# Antibody Fv design against a mitochondrial import inner membrane translocase subunit

Target, from Panarthropoda: MTDKLSGAQKDELMQQVQQQLAVANFQELVTKATHKCYKMCIAKPGSSLSTSDQNCLAMCMDRYTDTYNHVIRVYTTKLQNGLQR

Starting Fv, numbered sequentially along each chain: VH: QVQLVESGGGVVRPGRSLRLSCAASGFTISLSKMNWVRQAPGKGLEWVAYISPLTGLQYYRDSVKGRFTISRDDSKNTLYLQMNSLRTEDTAVYYCAREAFLLLSVSPDDRDLYVWGLGTTVTVSS VL: DIVMTQSPLSLSVTPGEPASISCRSSQSLEYSDGSSELDWYLQKPGHSPQLLIYLVSNRLSGVPDRFSGSGSGTEYTLKISRVEAEDVGVYYCMQETHSSRTFGQGTKLEIK

Structure prediction before any mutation:
């Protein structure tokens, strides 16, 4: 089956697999960030989340993931520069 | 190949509304940092709005806050800008711009990580 | 919003000569690790803006090595060691460090 794929078809398949792995890693990060943001934003578990609680959670999650993305940008940039030197 | 195509621009009178669309291909729009940026005739670039990849949190420049709404439709892979109560100072070319979210992006070419559309023109005149 | 101030607003340069564009921010653009999300864009006549340099000093793939970026804190500089005809356009600095993004006013580069 795979032995009959073109070079372009093999490249497309590899990109799809790599994307699926990235999504799985991101989902793990989101799970961990959710636990941290819940502890930061929610003082007492209740029957519902207030608008203020929801905004706190959304902003915390956004900042957590954006900061992690920044670290990845810096790290991958340093790695790229070191490999091409 | 990552592409962004804007549409929905036109000529309108002040106080009216327009809805801009940005069709995305080659990536999943809900997993990217998406922006609207505008440029008035003969003027510089001006950031307008941003929607975050995970939470869909919306950010706006002060001058459009309360009048403009950024949104996306994940089933159509399309970004929107709803522009209400338009003013003459909103006259500009509006660009859709994407920055990859590296947690979810695997690309051999960093030029695909930062992509702009060709823009759509909005003219607000009385 | 963070104000980004570019200088000069216009440059006229003889081919082969250097050019330098500065960008000053109203607040520091540094994260706690000293890195800054400060980018440089070029908009060629009739085209959409294109990224040249990200994270202060890192050239995007395909950008010639005659372009370089430097700076820290509130002061940043784009240098072109030998200006060529294809470098004509408007250059913008842009910050992403703070919650809202902002551009400088732009610097128009022309060939003498």
């Amino acid at each position: 089956m795979t032995d009959k794929l073109s070079g372009a078809q093999k490249d497309e398949l590899m990109q799809q697999v790599q994307q699926q792995l990235a999504v799985a890693n991101f989902q793990e990060l989101v799970t961990k960030a959710t636990h941290k943001c819940y502890k930061m934003c929610i003082a007492k578990p209740g029957s519902s989340l207030s608008t203020s609680d929801q905004n706190c959670l959304a902003m915390c999650m956004d900042r957590y993931t954006d900061t992690y993305n920044h670290v990845i940008r810096v790290y991958t940039t340093k790695l790229q520069n070191g490999l091409q030197r | 190949q990552v592409q962004l195509v804007e549409s929905g621009g036109g000529v309108v009178r002040p106080g009216r509304s327009l809805r801009l669309s940005c069709a995305a291909s080659g990536f999943t729009i809900s997993l990217s940092k998406m922006n609207w940026v505008r440029q008035a005739p003969g003027k510089g670039l001006e950031w307008v709005a941003y929607i975050s990849p995970l939470t869909g949190l919306q950010y706006y420049r002060d001058s459009v806050k309360g009048r403009f709404t950024i949104s996306r439709d994940d089933s159509k892979n399309t970004l929107y800008l709803q522009m209400n109560s338009l003013r003459t100072e909103d006259t500009a070319v509006y660009y859709c711009a994407r920055e990859a979210f590296l947690l979810l992006s695997v690309s051999p070419d960093d030029r695909d990580l930062y992509v702009w559309g060709l823009g759509t023109t909005v003219t607000v005149s009385s | 919003d963070i104000v980004m101030t570019q200088s000069p607003l216009s440059l006229s340069v003889t081919p082969g000569e250097p050019a330098s564009i500065s960008c000053r921010s109203s607040q520091s653009l540094e994260y706690s690790d000293g890195s800054s999300e400060l980018d440089w864009y070029l908009q060629k006549p009739g085209h959409s803006p294109q990224l040249l340099i990200y994270l202060v000093s890192n050239r995007l793939s395909g950008v010639p090595d005659r372009f370089s970026g430097s700076g820290s804190g509130t002061e940043y500089t784009l240098k072109i060691s030998r200006v060529e005809a294809e470098d004509v356009g408007v250059y913008y600095c842009m910050q992403e460090t703070h919650s809202s993004r902002t551009f400088g006013q732009g610097t128009k580069l022309e060939i003498k």

All structures and binding effects described here are predictions, and nothing has been measured.

## Heavy CDR3 and light CDR2

The first trial puts serine in place of heavy Val106, which rests against target Gln18, and glutamate in place of light Leu55, which lies against target Arg73. The modelled interface deteriorates, so the starting design remains the reference, the best design so far. No reliable pose emerges. Lost nonpolar contact may be the cause, at either position or both.

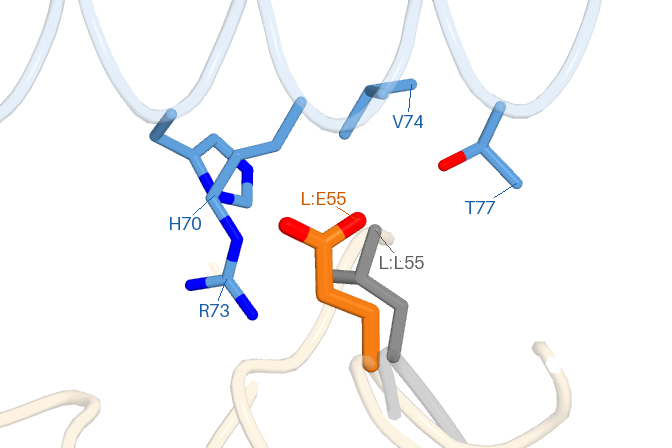
Glutamate in place of light Leu55, overlaid on the reference pose near target His70, Arg73, Val74 and Thr77, with the old side chain gray, the new one orange and target residues blue. Dashes in these pictures mark polar contacts in a single prediction; some don't hold up in repeat predictions, and the text doesn't count them.

Next come aspartate in place of heavy Leu31, glutamate in place of heavy Leu102 and asparagine in place of heavy Leu103. Leu31 has no stable contact, Leu102 touches target Ile72 and Arg73 and makes a backbone hydrogen bond to Asn69, and Leu103 covers target Phe26, Leu29, Tyr68 and Ile72. The modelled interface deteriorates, leaving the pose uncertain. Polar side chains probably suit this largely hydrophobic patch poorly.

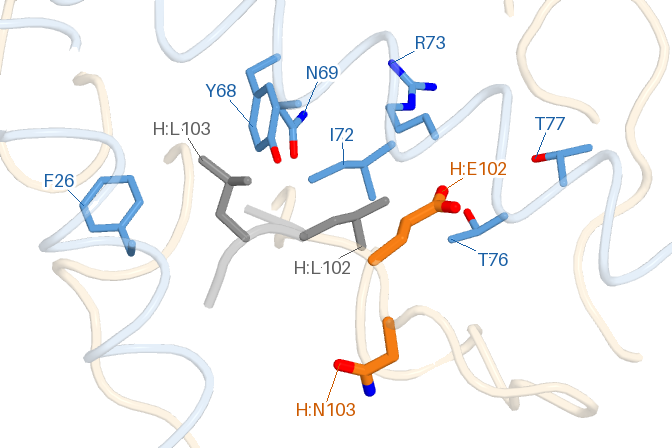
Glutamate and asparagine in place of heavy Leu102 and Leu103, overlaid on the reference pose near target Phe26, Tyr68, Ile72 and Arg73.

Phenylalanine in place of light Leu55, the neighbour of target Arg73, is tried alone. The modelled interface deteriorates, and the Fv cannot be placed with confidence. The ring may be too bulky for the site.

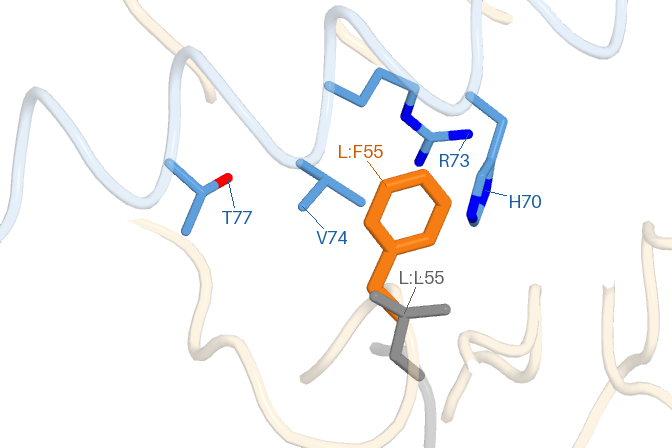
Phenylalanine in place of light Leu55, near target Arg73 and Val74.

With methionine in place of the same light Leu55, beside target Arg73, the modelled interface also deteriorates, again without a dependable pose. Since charged, aromatic and flexible nonpolar replacements all fall short, leucine's branched shape may matter beyond its hydrophobicity.

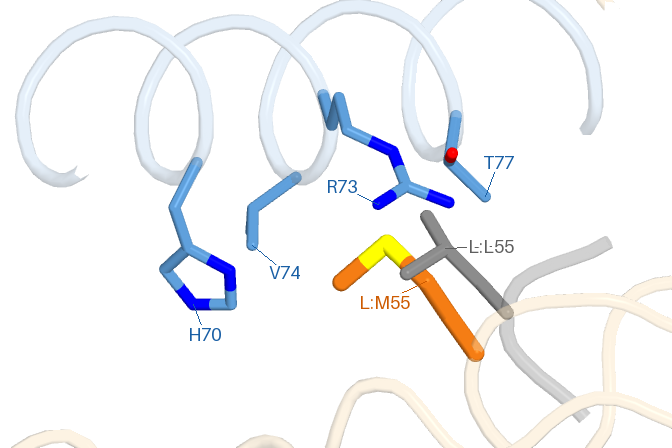
Methionine in place of light Leu55, near target Arg73 and Val74.

## Light CDR3 and CDR1

Serine in place of light Thr97 alters a residue with no lasting target contact. The modelled interface improves, and this variant becomes the reference. Ser97 makes no steady contact either, but heavy Thr55 gains a hydrogen bond to target Asp62 and light His98 meets target Arg63. Heavy Glu99 and light Glu96 lose their salt bridges to target Arg73. The benefit seems indirect, and these contacts do not clearly explain it.

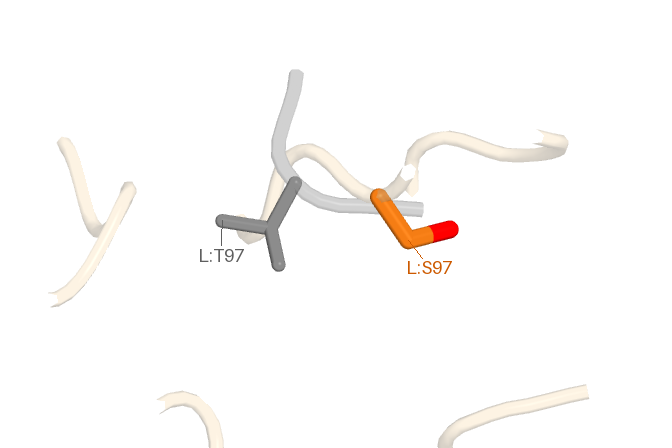
Serine in place of light Thr97, with no target residue near enough to draw.

The next trial pairs phenylalanine in place of light Tyr31 with proline in place of light Ser35. Both old residues engage target His70, the tyrosine by packing and the serine by a hydrogen bond. The modelled interface deteriorates. Phe31 touches target Arg63 instead, Pro35 has no steady partner, and the salt bridge to target Arg73 passes from light Glu37 to heavy Glu99. Losing both His70 contacts is a plausible cause.

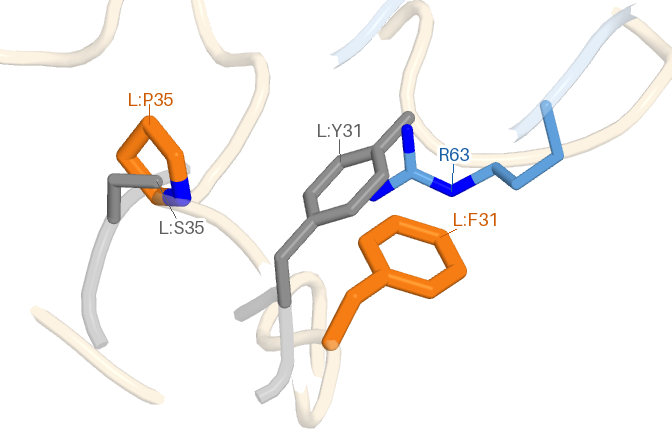
Phenylalanine and proline in place of light Tyr31 and Ser35, with target Arg63 and the old binder overlaid on the new pose.

Lysine in place of light Tyr31, which leans on target His70, leaves the modelled interface about level, and the reference stays. Lys31 keeps that contact, while light Asp33 gains a hydrogen bond to the same histidine. An aromatic ring appears dispensable here.

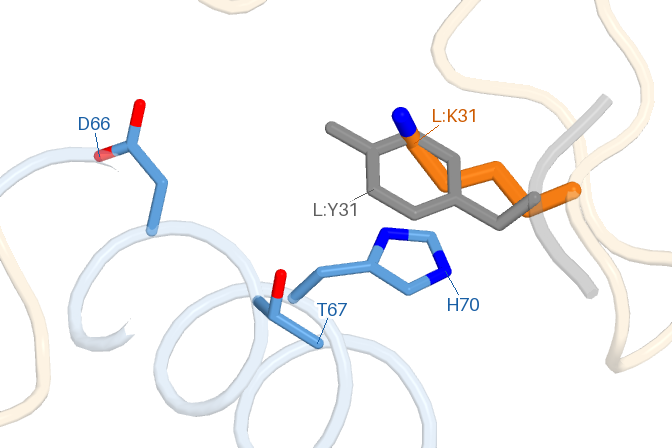
Lysine in place of light Tyr31, near target Asp66, Thr67 and His70.

Serine in place of light Glu37 removes a side chain that touches and hydrogen-bonds to target His70 and forms a salt bridge with Arg73. The modelled interface holds steady, and the replacement is not kept. Ser37 hydrogen-bonds to target Arg73 and light Glu96 regains its salt bridge there, which may offset the loss.

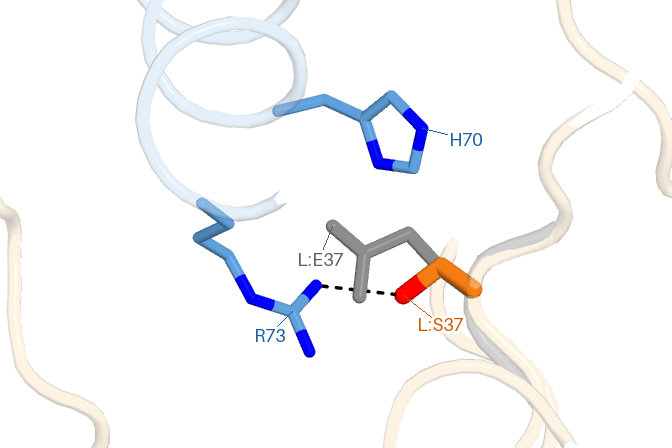
Serine in place of light Glu37, near target His70 and Arg73, with the old binder overlaid on the new pose.

## The polar face from target Asp62 to Arg73

One trial combines glycine in place of heavy Ser52, tyrosine in place of heavy Leu102 and threonine in place of light Ser35. The serines hydrogen-bond to target Asp62 and His70 respectively, and the leucine contacts target Asn69, Ile72 and Arg73. The modelled interface deteriorates. Tyr102 and Thr35 keep the old contacts and add target Thr76 and Val74 respectively, but heavy positions 52 and 55 both lose their bonds to target Asp62. That loss may outweigh the added packing.

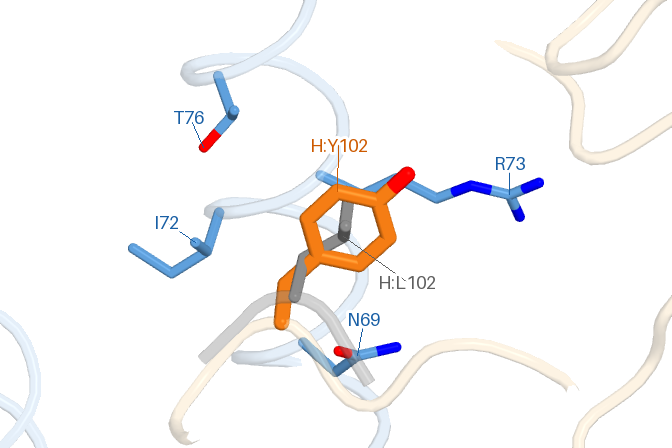
Tyrosine in place of heavy Leu102, near target Asn69, Ile72, Arg73 and Thr76.

With tyrosine in place of light Glu37, the partner of target His70 and Arg73, the modelled interface deteriorates. No trustworthy pose results. Because serine is tolerated here, crowding is a likelier reason than the missing charge.

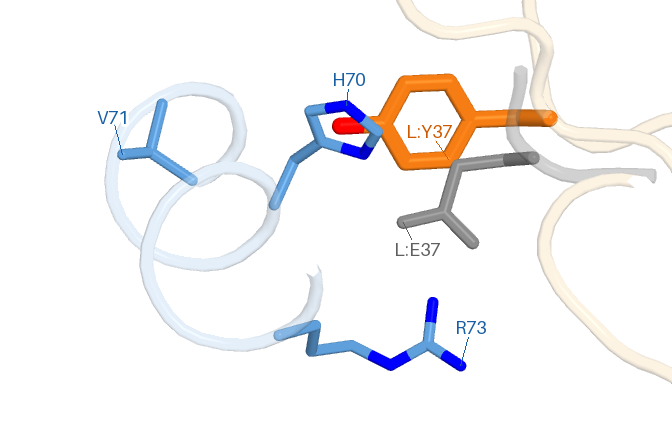
Tyrosine in place of light Glu37, overlaid on the reference pose near target His70, Val71 and Arg73.

Threonine in place of heavy Lys33 changes the residue that forms a salt bridge with target Asp66. The modelled interface deteriorates, and the binding mode is unresolved. Short, neutral threonine cannot supply that charge pair, which suggests that the lysine is an anchor.

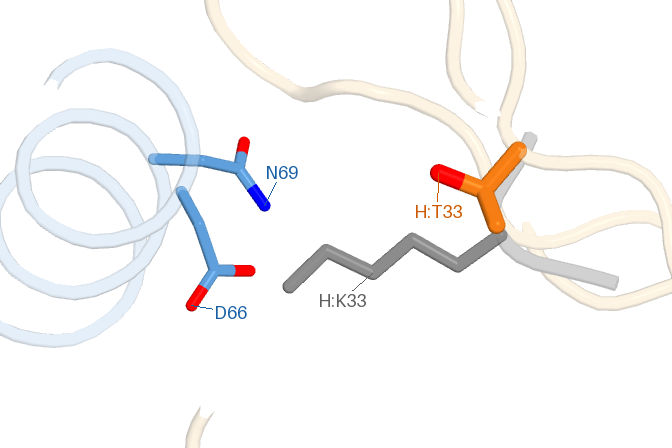
Threonine in place of heavy Lys33, near target Asp66 and Asn69.

## The light chain along the target helix

Tyrosine in place of light Asn58 comes together with phenylalanine in place of light His98. Asn58 touches target Thr77 and hydrogen-bonds to Asn81, while His98 lies against target Asp62 and Arg63. The modelled interface improves, and both replacements join Ser97 in the reference. Tyr58 rests on target Thr77 and Asn81 without the hydrogen bond, and Phe98 spans target Met59, Asp62, Arg63 and Asp66. Light Tyr31 also gains a hydrogen bond to target Asp66. Broader coverage of the helix probably helps, though neither ring can be credited alone.

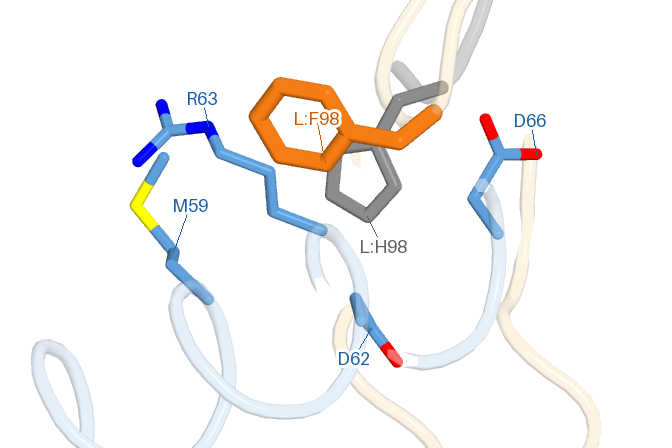
Phenylalanine in place of light His98, near target Met59, Asp62, Arg63 and Asp66.

Glutamine in place of light Ser35 lengthens a residue that hydrogen-bonds to target His70. The modelled interface is essentially unchanged, so the reference stands. Gln35 lies against target His70 and Val74, and light Asp33 now bonds to the histidine, perhaps making an even trade.

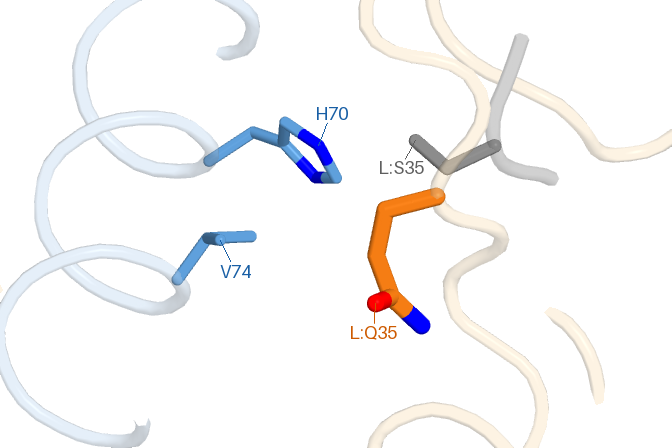
Glutamine in place of light Ser35, near target His70 and Val74.

Glutamine in place of light Ser35 is then combined with glutamine in place of heavy Leu113 and threonine in place of light Tyr54. Ser35 bonds to target His70, Leu113 has no stable contact, and the framework residue Tyr54 touches target Thr77. The modelled interface improves, and all three enter the reference.

Gln35 again meets target His70 and Val74, Thr54 hydrogen-bonds to target Arg73, and Gln113 only grazes target Gln18. Heavy Val106 and Pro108 reach target Gln15 and Asp11 respectively, and the backbone of heavy Ser107 bonds to target Gln18. As Gln35 alone is neutral, the gain likely involves one or both of the other replacements, possibly through a better seating of heavy CDR3.

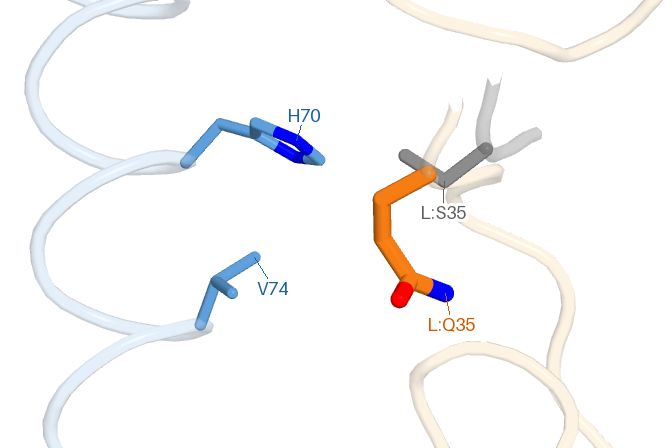
Glutamine in place of light Ser35 in the combined variant, near target His70 and Val74.

## Heavy CDR3 and the light loops

The next trial brings proline in place of heavy Leu102, leucine in place of light Glu30 and asparagine in place of light Tyr58. Leu102 touches target Gln18 and Ile72 and bonds through its backbone to Asn69, Glu30 has no steady partner, and Tyr58 covers target Thr77, Gln80 and Asn81. The modelled interface deteriorates. Pro102 contacts target Asn69, Ile72 and Arg73, but the backbone bond passes to heavy Leu103, and heavy Ser107 loses its bond to target Gln18. Asn58 retains only target Thr77, and Leu30 remains unengaged. A constrained loop and the missing ring may both contribute.

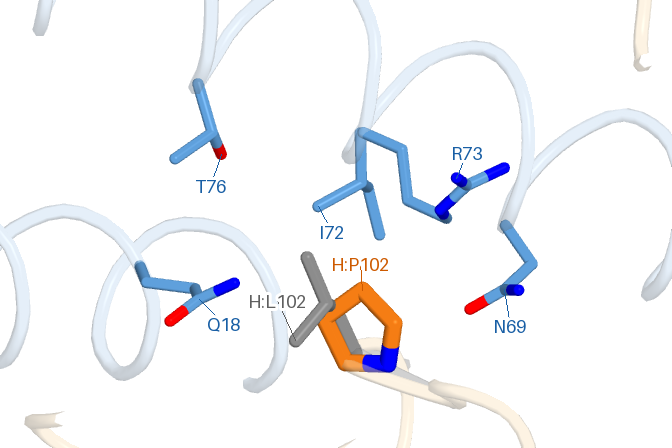
Proline in place of heavy Leu102, near target Gln18, Asn69, Ile72 and Arg73.

Histidine in place of heavy Leu103 is tried with histidine in place of heavy Asp110 and glutamate in place of light Asp33. Leu103 sits among target Leu29, Thr65, Tyr68 and Ile72, Asp110 brushes target Gln80, and Asp33 hydrogen-bonds to target His70. The modelled interface deteriorates, and the pose shifts. His103 only skims target Ile72, the other new residues make no lasting contact, and heavy Thr55 lets go of target Asp62. Loss of the leucine's hydrophobic packing is a likely factor, though it is not isolated.

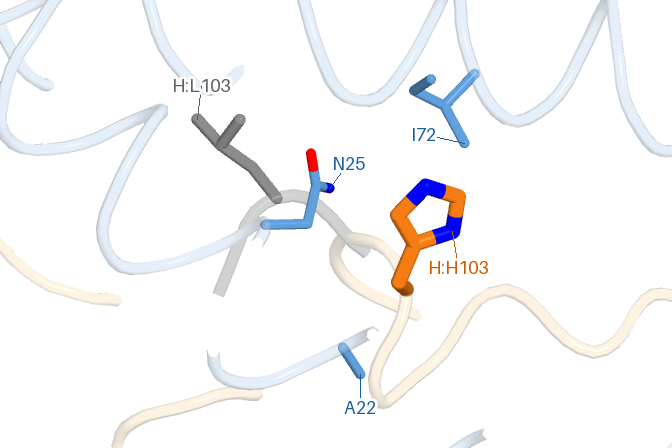
Histidine in place of heavy Leu103, near target Ala22, Asn25 and Ile72, with the old binder overlaid on the new pose.

## The whole interface

The best design overall carries heavy Gln113 and light Gln35, Thr54, Tyr58, Ser97 and Phe98. Its modelled interface improves greatly on the start, and is predicted with moderate confidence.

Final Fv: VH: QVQLVESGGGVVRPGRSLRLSCAASGFTISLSKMNWVRQAPGKGLEWVAYISPLTGLQYYRDSVKGRFTISRDDSKNTLYLQMNSLRTEDTAVYYCAREAFLLLSVSPDDRDQYVWGLGTTVTVSS VL: DIVMTQSPLSLSVTPGEPASISCRSSQSLEYSDGQSELDWYLQKPGHSPQLLITLVSYRLSGVPDRFSGSGSGTEYTLKISRVEAEDVGVYYCMQESFSSRTFGQGTKLEIK

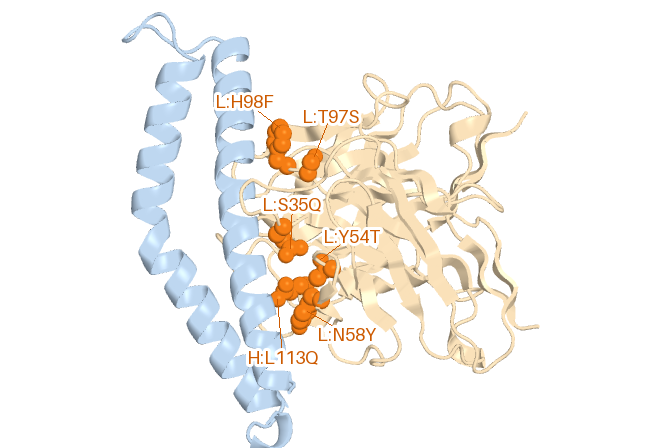
The final complex, with the target pale blue, the binder pale orange and side chains that differ from the start as orange spheres.

The predictions favor nonpolar side chains at heavy 102 to 104, facing target Phe26, Leu29, Tyr68 and Ile72. On the target's acidic stretch, they favor heavy Lys33 opposite Asp66, and the hydroxyls of heavy Ser52, Thr55 and Tyr59 around Asp62. Target His70 and Arg73 suit polar partners alongside light Leu55, with some freedom at light 31 (tyrosine or lysine), 35 (serine or glutamine) and 37 (glutamate or serine). Light Tyr58 and Phe98 are favored as a pair, light Thr54 together with light Gln35 and heavy Gln113, and light Ser97 on its own despite making no steady contact.

The predictions argue against replacing light Leu55, removing the charge at heavy 33 or putting a large ring at light 37. Less certainly, since the evidence comes from combined replacements, they also disfavor polar residues at heavy 103, glycine at heavy 52 and proline at heavy 102 or light 35.